A lone histidine stands among the acidic, polar and small side chains of a helical site on the target, a phasin domain-containing protein from Oceanospirillaceae. The binder is a nanobody, and each trial makes substitutions in the current lead, the best design so far. All structures and binding effects here come from calculation, not experiment.

Target sequence: MFQDMNKMLNQSMEPFKELVDIQTKMLEELTRHQMDCTKAFIDATVQQTKELQNCKTPADVLELQKAYAKELEDTLRSANQQNLKALAEARDAMQALTQGTLDKFSG

Starting nanobody: QVQLQESGGGLVQAGGSLRLTCALSERTSDIDALGWFRQPPGKEREFVASLSGSDGRTHYTDSVKGRFTISRDNAENTLYLQMNSLKTEDTAVYYCAAGPIYSPRSEFLYDYWGQGTQVTVSS

Predicted complex (target, then binder):
Amino acid sequence: MFQDMNKMLNQSMEPFKELVDIQTKMLEELTRHQMDCTKAFIDATVQQTKELQNCKTPADVLELQKAYAKELEDTLRSANQQNLKALAEARDAMQALTQGTLDKFSG
Amino acid sequence: QVQLQESGGGLVQAGGSLRLTCALSERTSDIDALGWFRQPPGKEREFVASLSGSDGRTHYTDSVKGRFTISRDNAENTLYLQMNSLKTEDTAVYYCAAGPIYSPRSEFLYDYWGQGTQVTVSS
Repeated sequence: MFQDMNKMLNQSMEPFKELVDIQTKMLEELTRHQMDCTKAFIDATVQQTKELQNCKTPADVLELQKAYAKELEDTLRSANQQNLKALAEARDAMQALTQGTLDKFSG
Repeated sequence: QVQLQESGGGLVQAGGSLRLTCALSERTSDIDALGWFRQPPGKEREFVASLSGSDGRTHYTDSVKGRFTISRDNAENTLYLQMNSLKTEDTAVYYCAAGPIYSPRSEFLYDYWGQGTQVTVSS
């Protein structure tokens, strides 16, 4: 009785386990990209602070601020692009899992 | 696991040219940052050039602007550094590197590194 019920539960839970794995991988990737983006922002801010000490004119400061803003924008754009790729890959994997499950039942 | 291997280094006279090649062991969409770094004799490793894999944006350190060109060939999964008008100050071990997030000059975002190739520019 309990061995048969446990086997049935494991077999019926297999598609859910696969779905959870896809979602977990996606979340791990998103988390890593956000951590890397944050580290890059911190590093860029530290470098900005050091380079400000070498500015002699208001024009020097303006050019430094423009370069800093561009660096942050480039970093954020990359993180967003990588996040969108991770989301698309997870969506594709979930669609493939759903289609594979439906194919088994339609036969 | 991405592995990187540099080639194309060597001895060249000042004013000459070299093209460095970096082979990546596999193609992956998880890499957006591709870059070249160098370590001159007795100095810390420094940024040379970077390229975003997703949109092709590039950045160069000031000392190589106009002389060096970073590029890649997606079909061969290869990164290049074309180095023209070489100076003795360009003497260094050159490393290629790859990572998930492109930031123009941030070294710590590069997770994968090659073993390096020596470039020596003689006067």

Numbering runs sequentially along each chain rather than by an antibody scheme. At the start, the binder's CDR3 loop lies across the site, with Ile101 against the target's His33, while CDR1 and CDR2 reach the target's stretch from Asp74 to Glu89.

## Trial 1: Asp55 and Phe108

What happens with D55G+F108V, which shortens side chains in CDR2 and CDR3?

Result: The variant outperforms the starting design in silico and becomes the current lead. Asp55 hydrogen-bonded to the target's Gln81, whereas glycine only grazes Asp74 and Arg77. Phe108 rested on the target's Lys39 and Asp43, whereas valine finds no lasting partner. The nanobody shifts, giving up the hydrogen bonds of its Ser29 but pairing its Asp30 with the target's Lys85. The gain may come from this repositioning, and neither substitution can be credited alone.

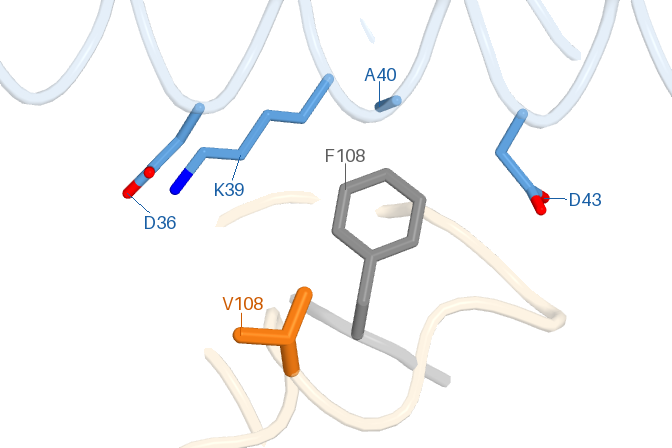
F108V near the target's Asp36, Lys39, Ala40 and Asp43, with the old side chain gray, the new one orange and target residues blue. Throughout, dashed lines are the polar contacts of just the one model drawn; the text counts only contacts that most of the models share.

## Trial 2: Ser106

How does S106F, a larger side chain in CDR3, fare?

Result: Predicted affinity is lower. Serine only brushed the target's Asp43, while phenylalanine lies against Asp43, Ala44 and Glu71, and the binder moves. Covering carboxylates with a nonpolar ring may cost more in lost hydration than the packing returns.

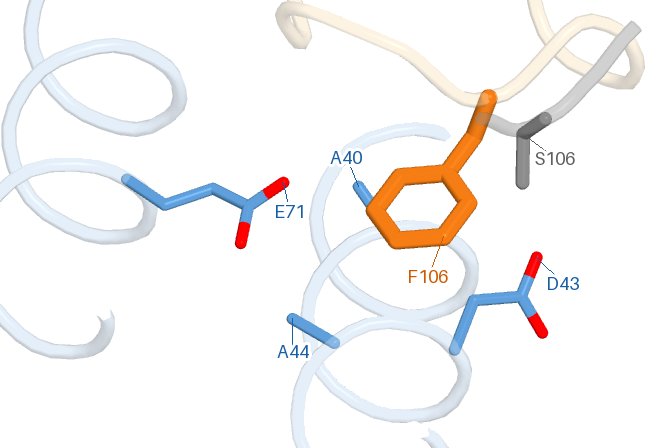
S106F beside the target's Asp43, Ala44 and Glu71.

## Trial 3: Ser103 and Arg105

What does S103D+R105E do in CDR3?

Result: Computed binding goes down sharply, and no reliable pose emerges. Ser103 sat against the target's Ala40, while Arg105 formed salt bridges with Asp43 and Glu71 and leaned on Gln47. The new acids are probably repelled by this acidic patch, though their effects cannot be separated.

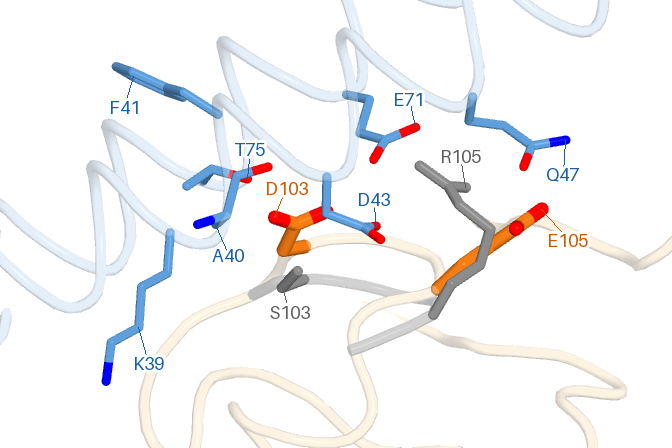
S103D+R105E laid onto the earlier pose, near the target's Ala40, Asp43, Gln47 and Glu71.

## Trial 4: His59 and Tyr102

How does H59N+Y102F, spanning CDR2 and CDR3, compare with the current lead?

Result: It underperforms in silico. His59 had marginal contact with the target's Glu71, and asparagine keeps none consistently. Like Tyr102, phenylalanine packs against the target's Asp74 and makes a backbone hydrogen bond to Ser78, but the bond to Thr75 disappears. The binder also shifts and its Asp30 loses its salt bridge, so the cause is uncertain.

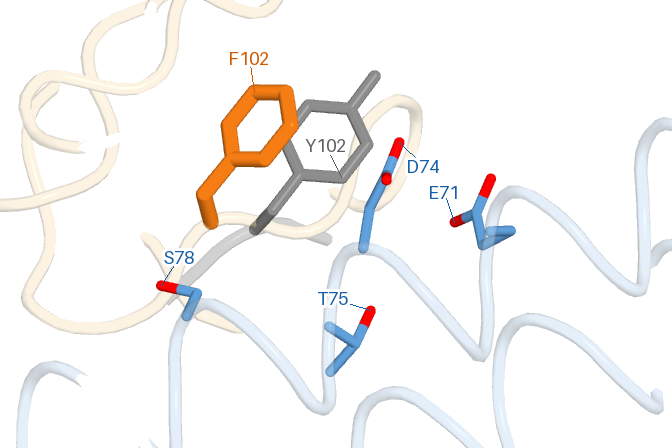
Y102F with the target's Asp74, Thr75 and Ser78.

## Trial 5: Tyr102 and Arg105

What follows from Y102R+R105L, which relocates a positive charge within CDR3?

Result: The pair is computed to be strongly unfavorable, with no dependable placement of the binder. Leucine cannot reproduce Arg105's salt bridges to the target's Asp43 and Glu71. An arginine replacing the ring beside the target's Asp74 apparently does not compensate, and could itself be harmful.

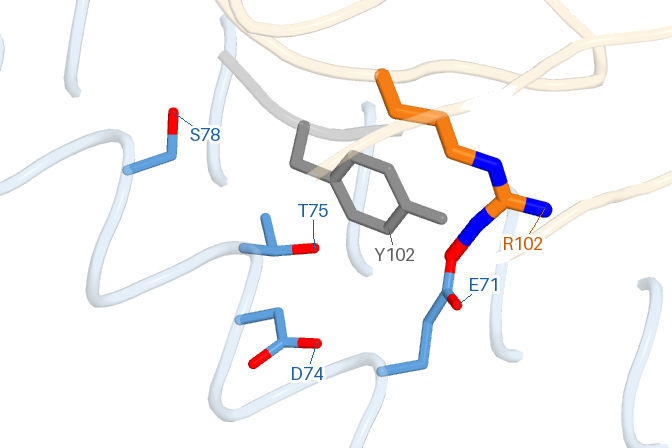
Y102R near the target's Glu71, Asp74, Thr75 and Ser78.

## Trial 6: Asp30 and Tyr102

Where does D30Y+Y102L, in CDR1 and CDR3, take the design?

Result: Computed binding goes down. Leucine preserves Tyr102's packing on the target's Asp74 and its backbone bonds to Thr75 and Ser78. Tyr30 trades the salt bridge with the target's Lys85 for packing and a hydrogen bond with Glu89. Losing that charge pair is a plausible cause, but the smaller side chain at 102 may contribute.

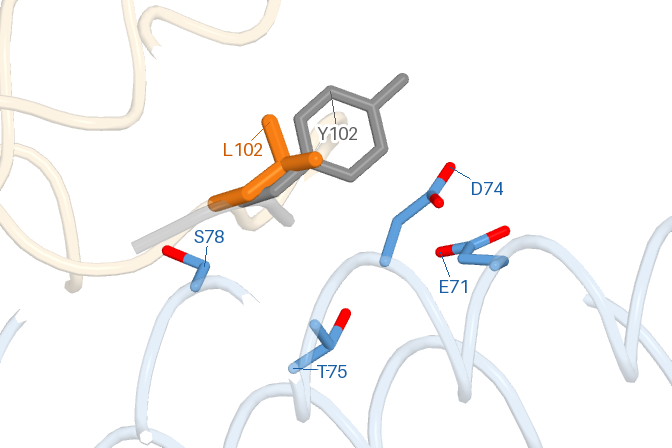
Y102L with the target's Asp74, Thr75 and Ser78.

## Trial 7: Gly55 and Arg105

What is the effect of G55V+R105K, in CDR2 and CDR3?

Result: Predicted affinity is far lower, and the pose becomes uncertain. Valine adds bulk where glycine skimmed the target's Asp74 and Arg77. Lysine keeps Arg105's charge but lacks the broad guanidinium group that bridged the target's Asp43 and Glu71. Either change could be responsible.

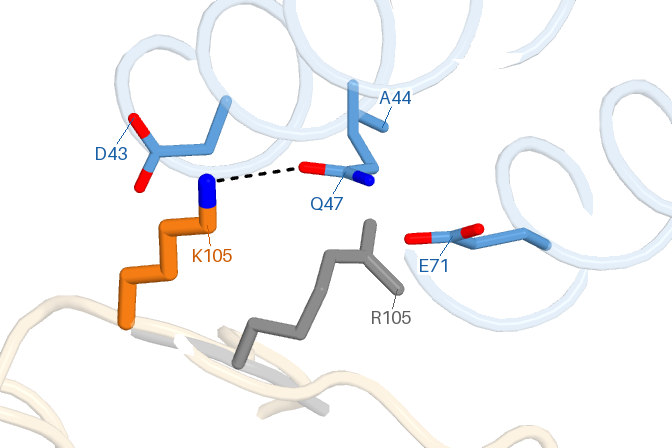
R105K near the target's Asp43, Gln47 and Glu71.

## Trial 8: Pro104

How does CDR3 respond to P104Y?

Result: The variant underperforms badly in silico and has no trustworthy pose. Pro104 rested against the target's Glu71. Because proline restricts the backbone, it may hold the loop in shape next to the binder's Arg105; tyrosine removes that restraint and needs much more room.

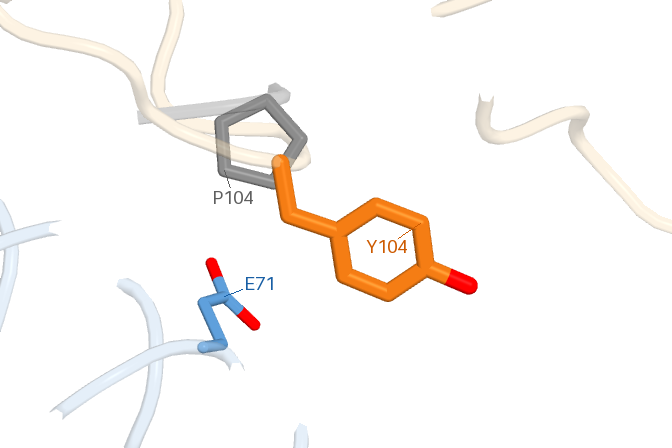
P104Y beside the target's Glu71.

## Trial 9: Ser54 and Ile101

What comes of S54D+I101D, which adds acids to CDR2 and CDR3?

Result: Computed binding falls steeply, leaving no credible pose. Ser54 made only glancing contact with the target's Arg77 and Gln81, while Ile101 nestled against His33 and Ala79. Burying a charge in place of that hydrophobic side chain is the likelier problem, though it is not tested alone.

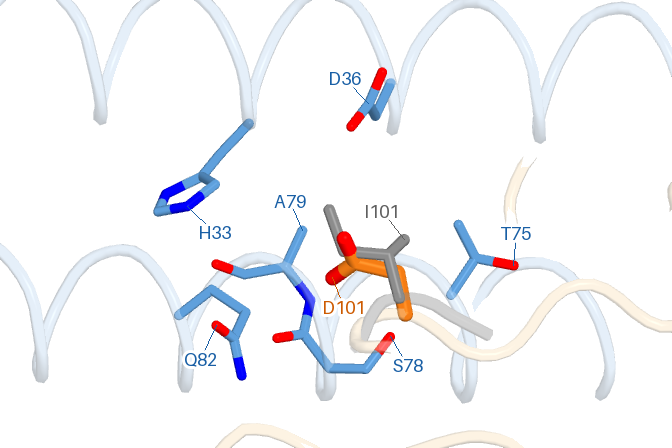
I101D laid onto the earlier pose, near the target's His33, Asp36 and Ala79.

## Trial 10: Ser103

What difference does S103Y make in CDR3?

Result: Predicted affinity is about the same, so the current lead stays. Tyrosine keeps serine's contact with the target's Ala40, extends onto Asp43 and Ala44, and hydrogen-bonds to Asp43 and the Ala44 backbone. Meanwhile the binder shifts and its Asp30 parts from the target's Lys85, so gains and losses may cancel.

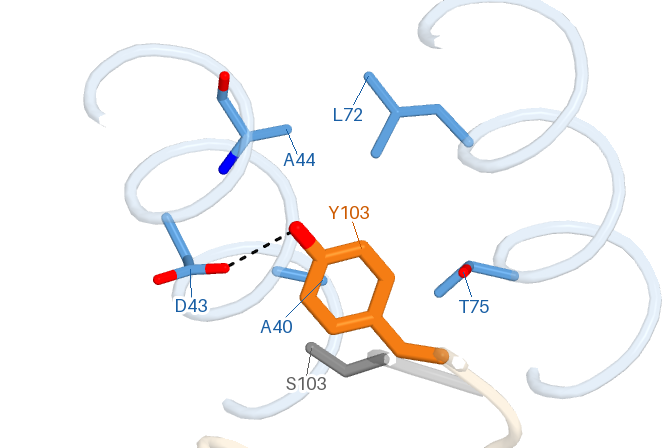
S103Y among the target's Ala40, Asp43 and Ala44.

## Trial 11: Ser54 and Leu109

How does S54V+L109I, in CDR2 and CDR3, turn out?

Result: It is computed to be highly unfavorable, with no convincing pose. Leu109 lay against the target's Asp36 and Ala40, and Ser54 was at the fringe of Arg77 and Gln81. Both replacements branch next to the backbone, which might distort the loops, but the contacts do not settle the cause.

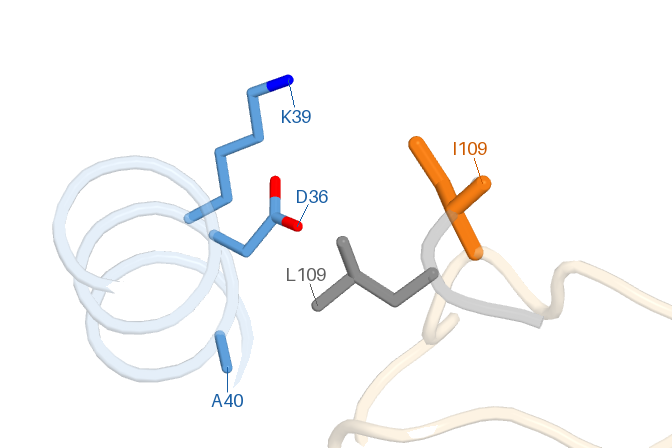
L109I laid onto the earlier pose, near the target's Asp36, Lys39 and Ala40.

## Trial 12: Arg57

What happens when R57N removes a charge from CDR2?

Result: The variant underperforms the current lead in silico. Arg57 packed against the target's Lys70 and Asp74 and formed salt bridges with Glu73 and Asp74, despite the like charge of nearby Arg77. In a shifted pose, asparagine offers just a hydrogen bond to Asp74. Arginine's reach and charge pairing seem to outweigh the repulsion.

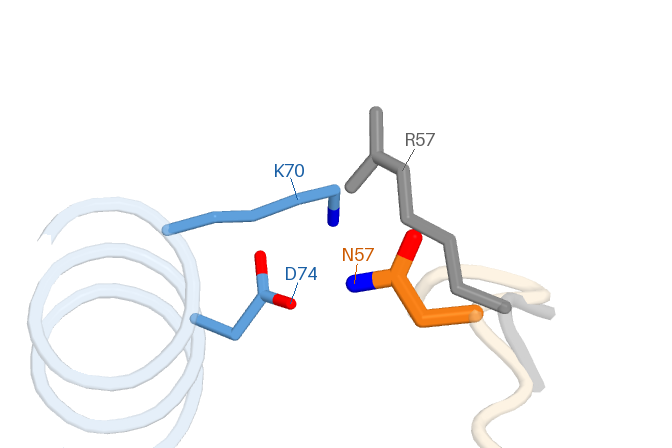
R57N near the target's Lys70 and Asp74, with the old binder laid onto the new pose.

## Trial 13: Asp30 and Arg57

How does D30E+R57K fare, conserving charge in CDR1 and CDR2?

Result: Predicted affinity is lower. Glu30 retains the salt bridge to the target's Lys85, but Lys57 holds none of arginine's contacts steadily. This points to position 57 without isolating it, and suggests that positive charge alone is insufficient there.

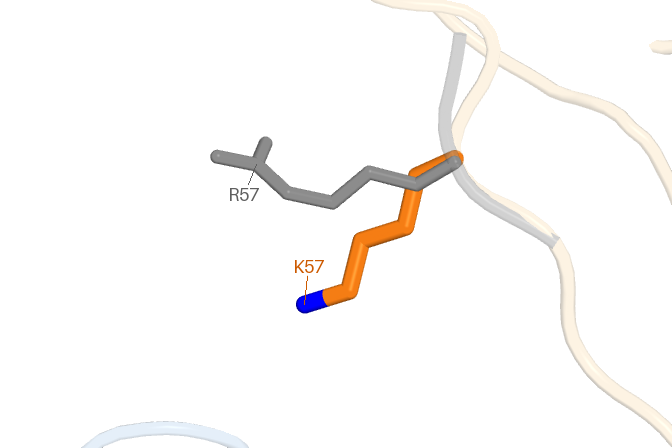
R57K with the old binder laid onto the new pose and no target residue close enough to draw.

## Trial 14: Ile101 and Pro104

What does I101L+P104H do to the CDR3 interface?

Result: Computed binding drops a long way, and the binder cannot be placed reliably. Leucine changes the shape that met the target's His33 and Ala79, while histidine replaces the proline against Glu71. Trial 8 makes the loss of proline a suspect, but leucine is not cleared.

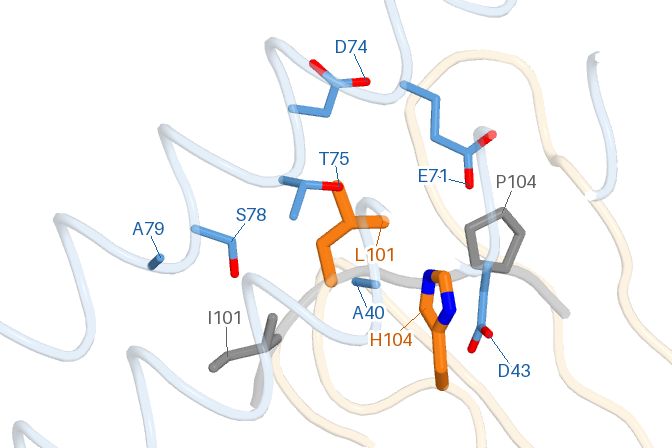
I101L+P104H near the target's Glu71, Asp74, Ser78 and Ala79.

## Trial 15: Arg105

What is the effect of R105K on its own in CDR3?

Result: It is computed to be unfavorable. Lysine touches the target's Glu71 but loses arginine's salt bridges to Asp43 and Glu71 and its contact with Gln47, and the pose moves. The guanidinium group therefore appears to matter beyond its charge. The loss is milder than in trial 7, suggesting that G55V added to the damage there.

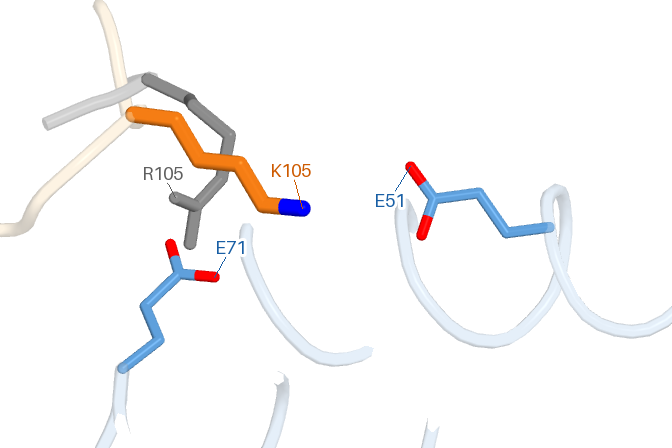
R105K near the target's Glu51 and Glu71, with the old binder laid onto the new pose.

## Trial 16: Asp32

What follows from D32N, an acid-to-amide substitution in CDR1?

Result: Predicted affinity is higher, and the variant becomes the current lead. Asparagine keeps aspartate's packing against the target's Ser78 and adds a hydrogen bond to Gln81. An amide can both donate and accept hydrogen bonds, and shedding a negative charge probably also suits this acidic surface.

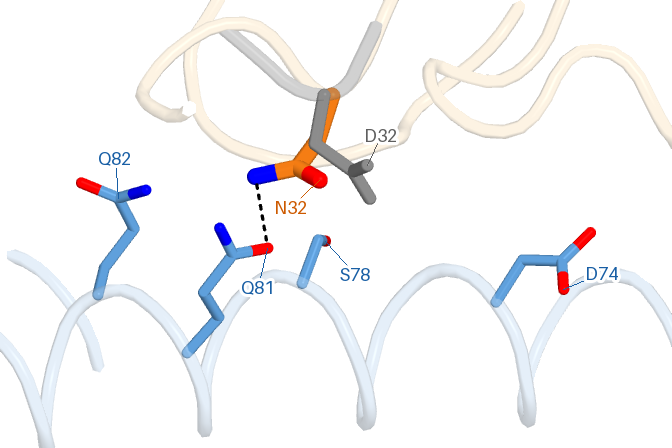
D32N with the target's Asp74, Ser78, Gln81 and Gln82.

## Trial 17: Ser106

How does S106F behave in CDR3 now that the binder carries Asn32?

Result: It underperforms the current lead by a wide margin in silico. As in trial 2, the ring covers the target's Asp43, Ala44 and Glu71, where serine only grazed Asp43. Buried carboxylates may again be the cost, though the contacts do not explain why the loss is larger.

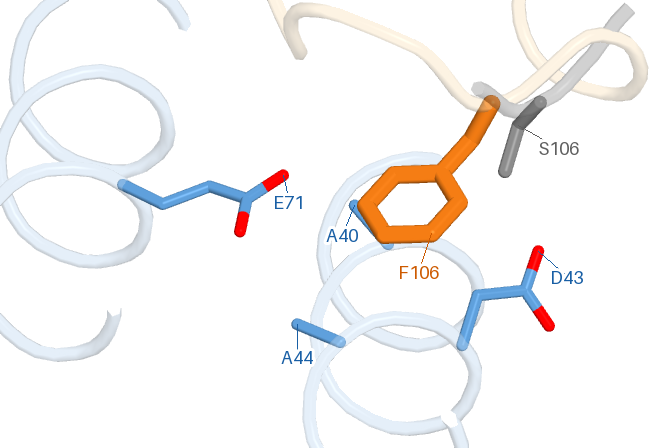
S106F against the target's Asp43, Ala44 and Glu71.

## The overall best design

The best design carries D32N+D55G+F108V. Its predicted binding is far stronger than the starting nanobody's, and its modelled interface is moderately confident.

Final sequence: QVQLQESGGGLVQAGGSLRLTCALSERTSDINALGWFRQPPGKEREFVASLSGSGGRTHYTDSVKGRFTISRDNAENTLYLQMNSLKTEDTAVYYCAAGPIYSPRSEVLYDYWGQGTQVTVSS

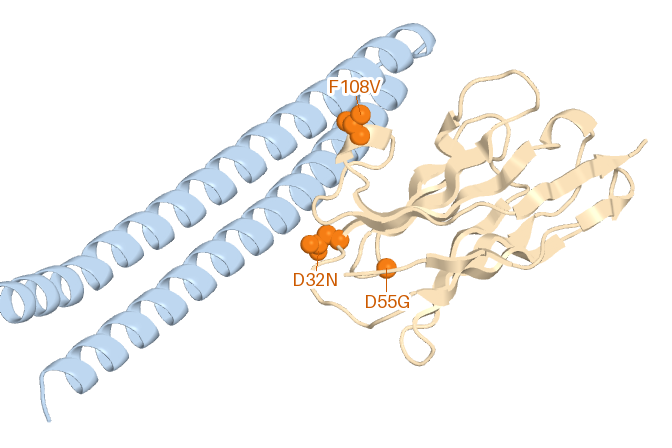
The final complex, with the target pale blue, the binder pale orange and the side chains that differ from the start as orange spheres.

## What this target wants

The predictions favor arginine at binder positions 105 and 57, facing the target's Asp43 and Glu71 and its Asp74, respectively; lysine reproduces neither set of salt bridges. They also favor proline at 104, a neutral amide at 32 near the target's Gln81, and the pairing of Gly55 with Val108.

The binder's Ile101, Tyr102 and Leu109 supply packing, and its Asp30 pairs with the target's Lys85. These look worth keeping, although each was changed only alongside another residue. Position 103 accepts serine or tyrosine, while 106 does better with serine than phenylalanine.

The computed results argue against adding acids to CDR3, disturbing its proline or laying a nonpolar ring over the target's carboxylates. Extra contacts alone do not ensure higher predicted affinity at this site.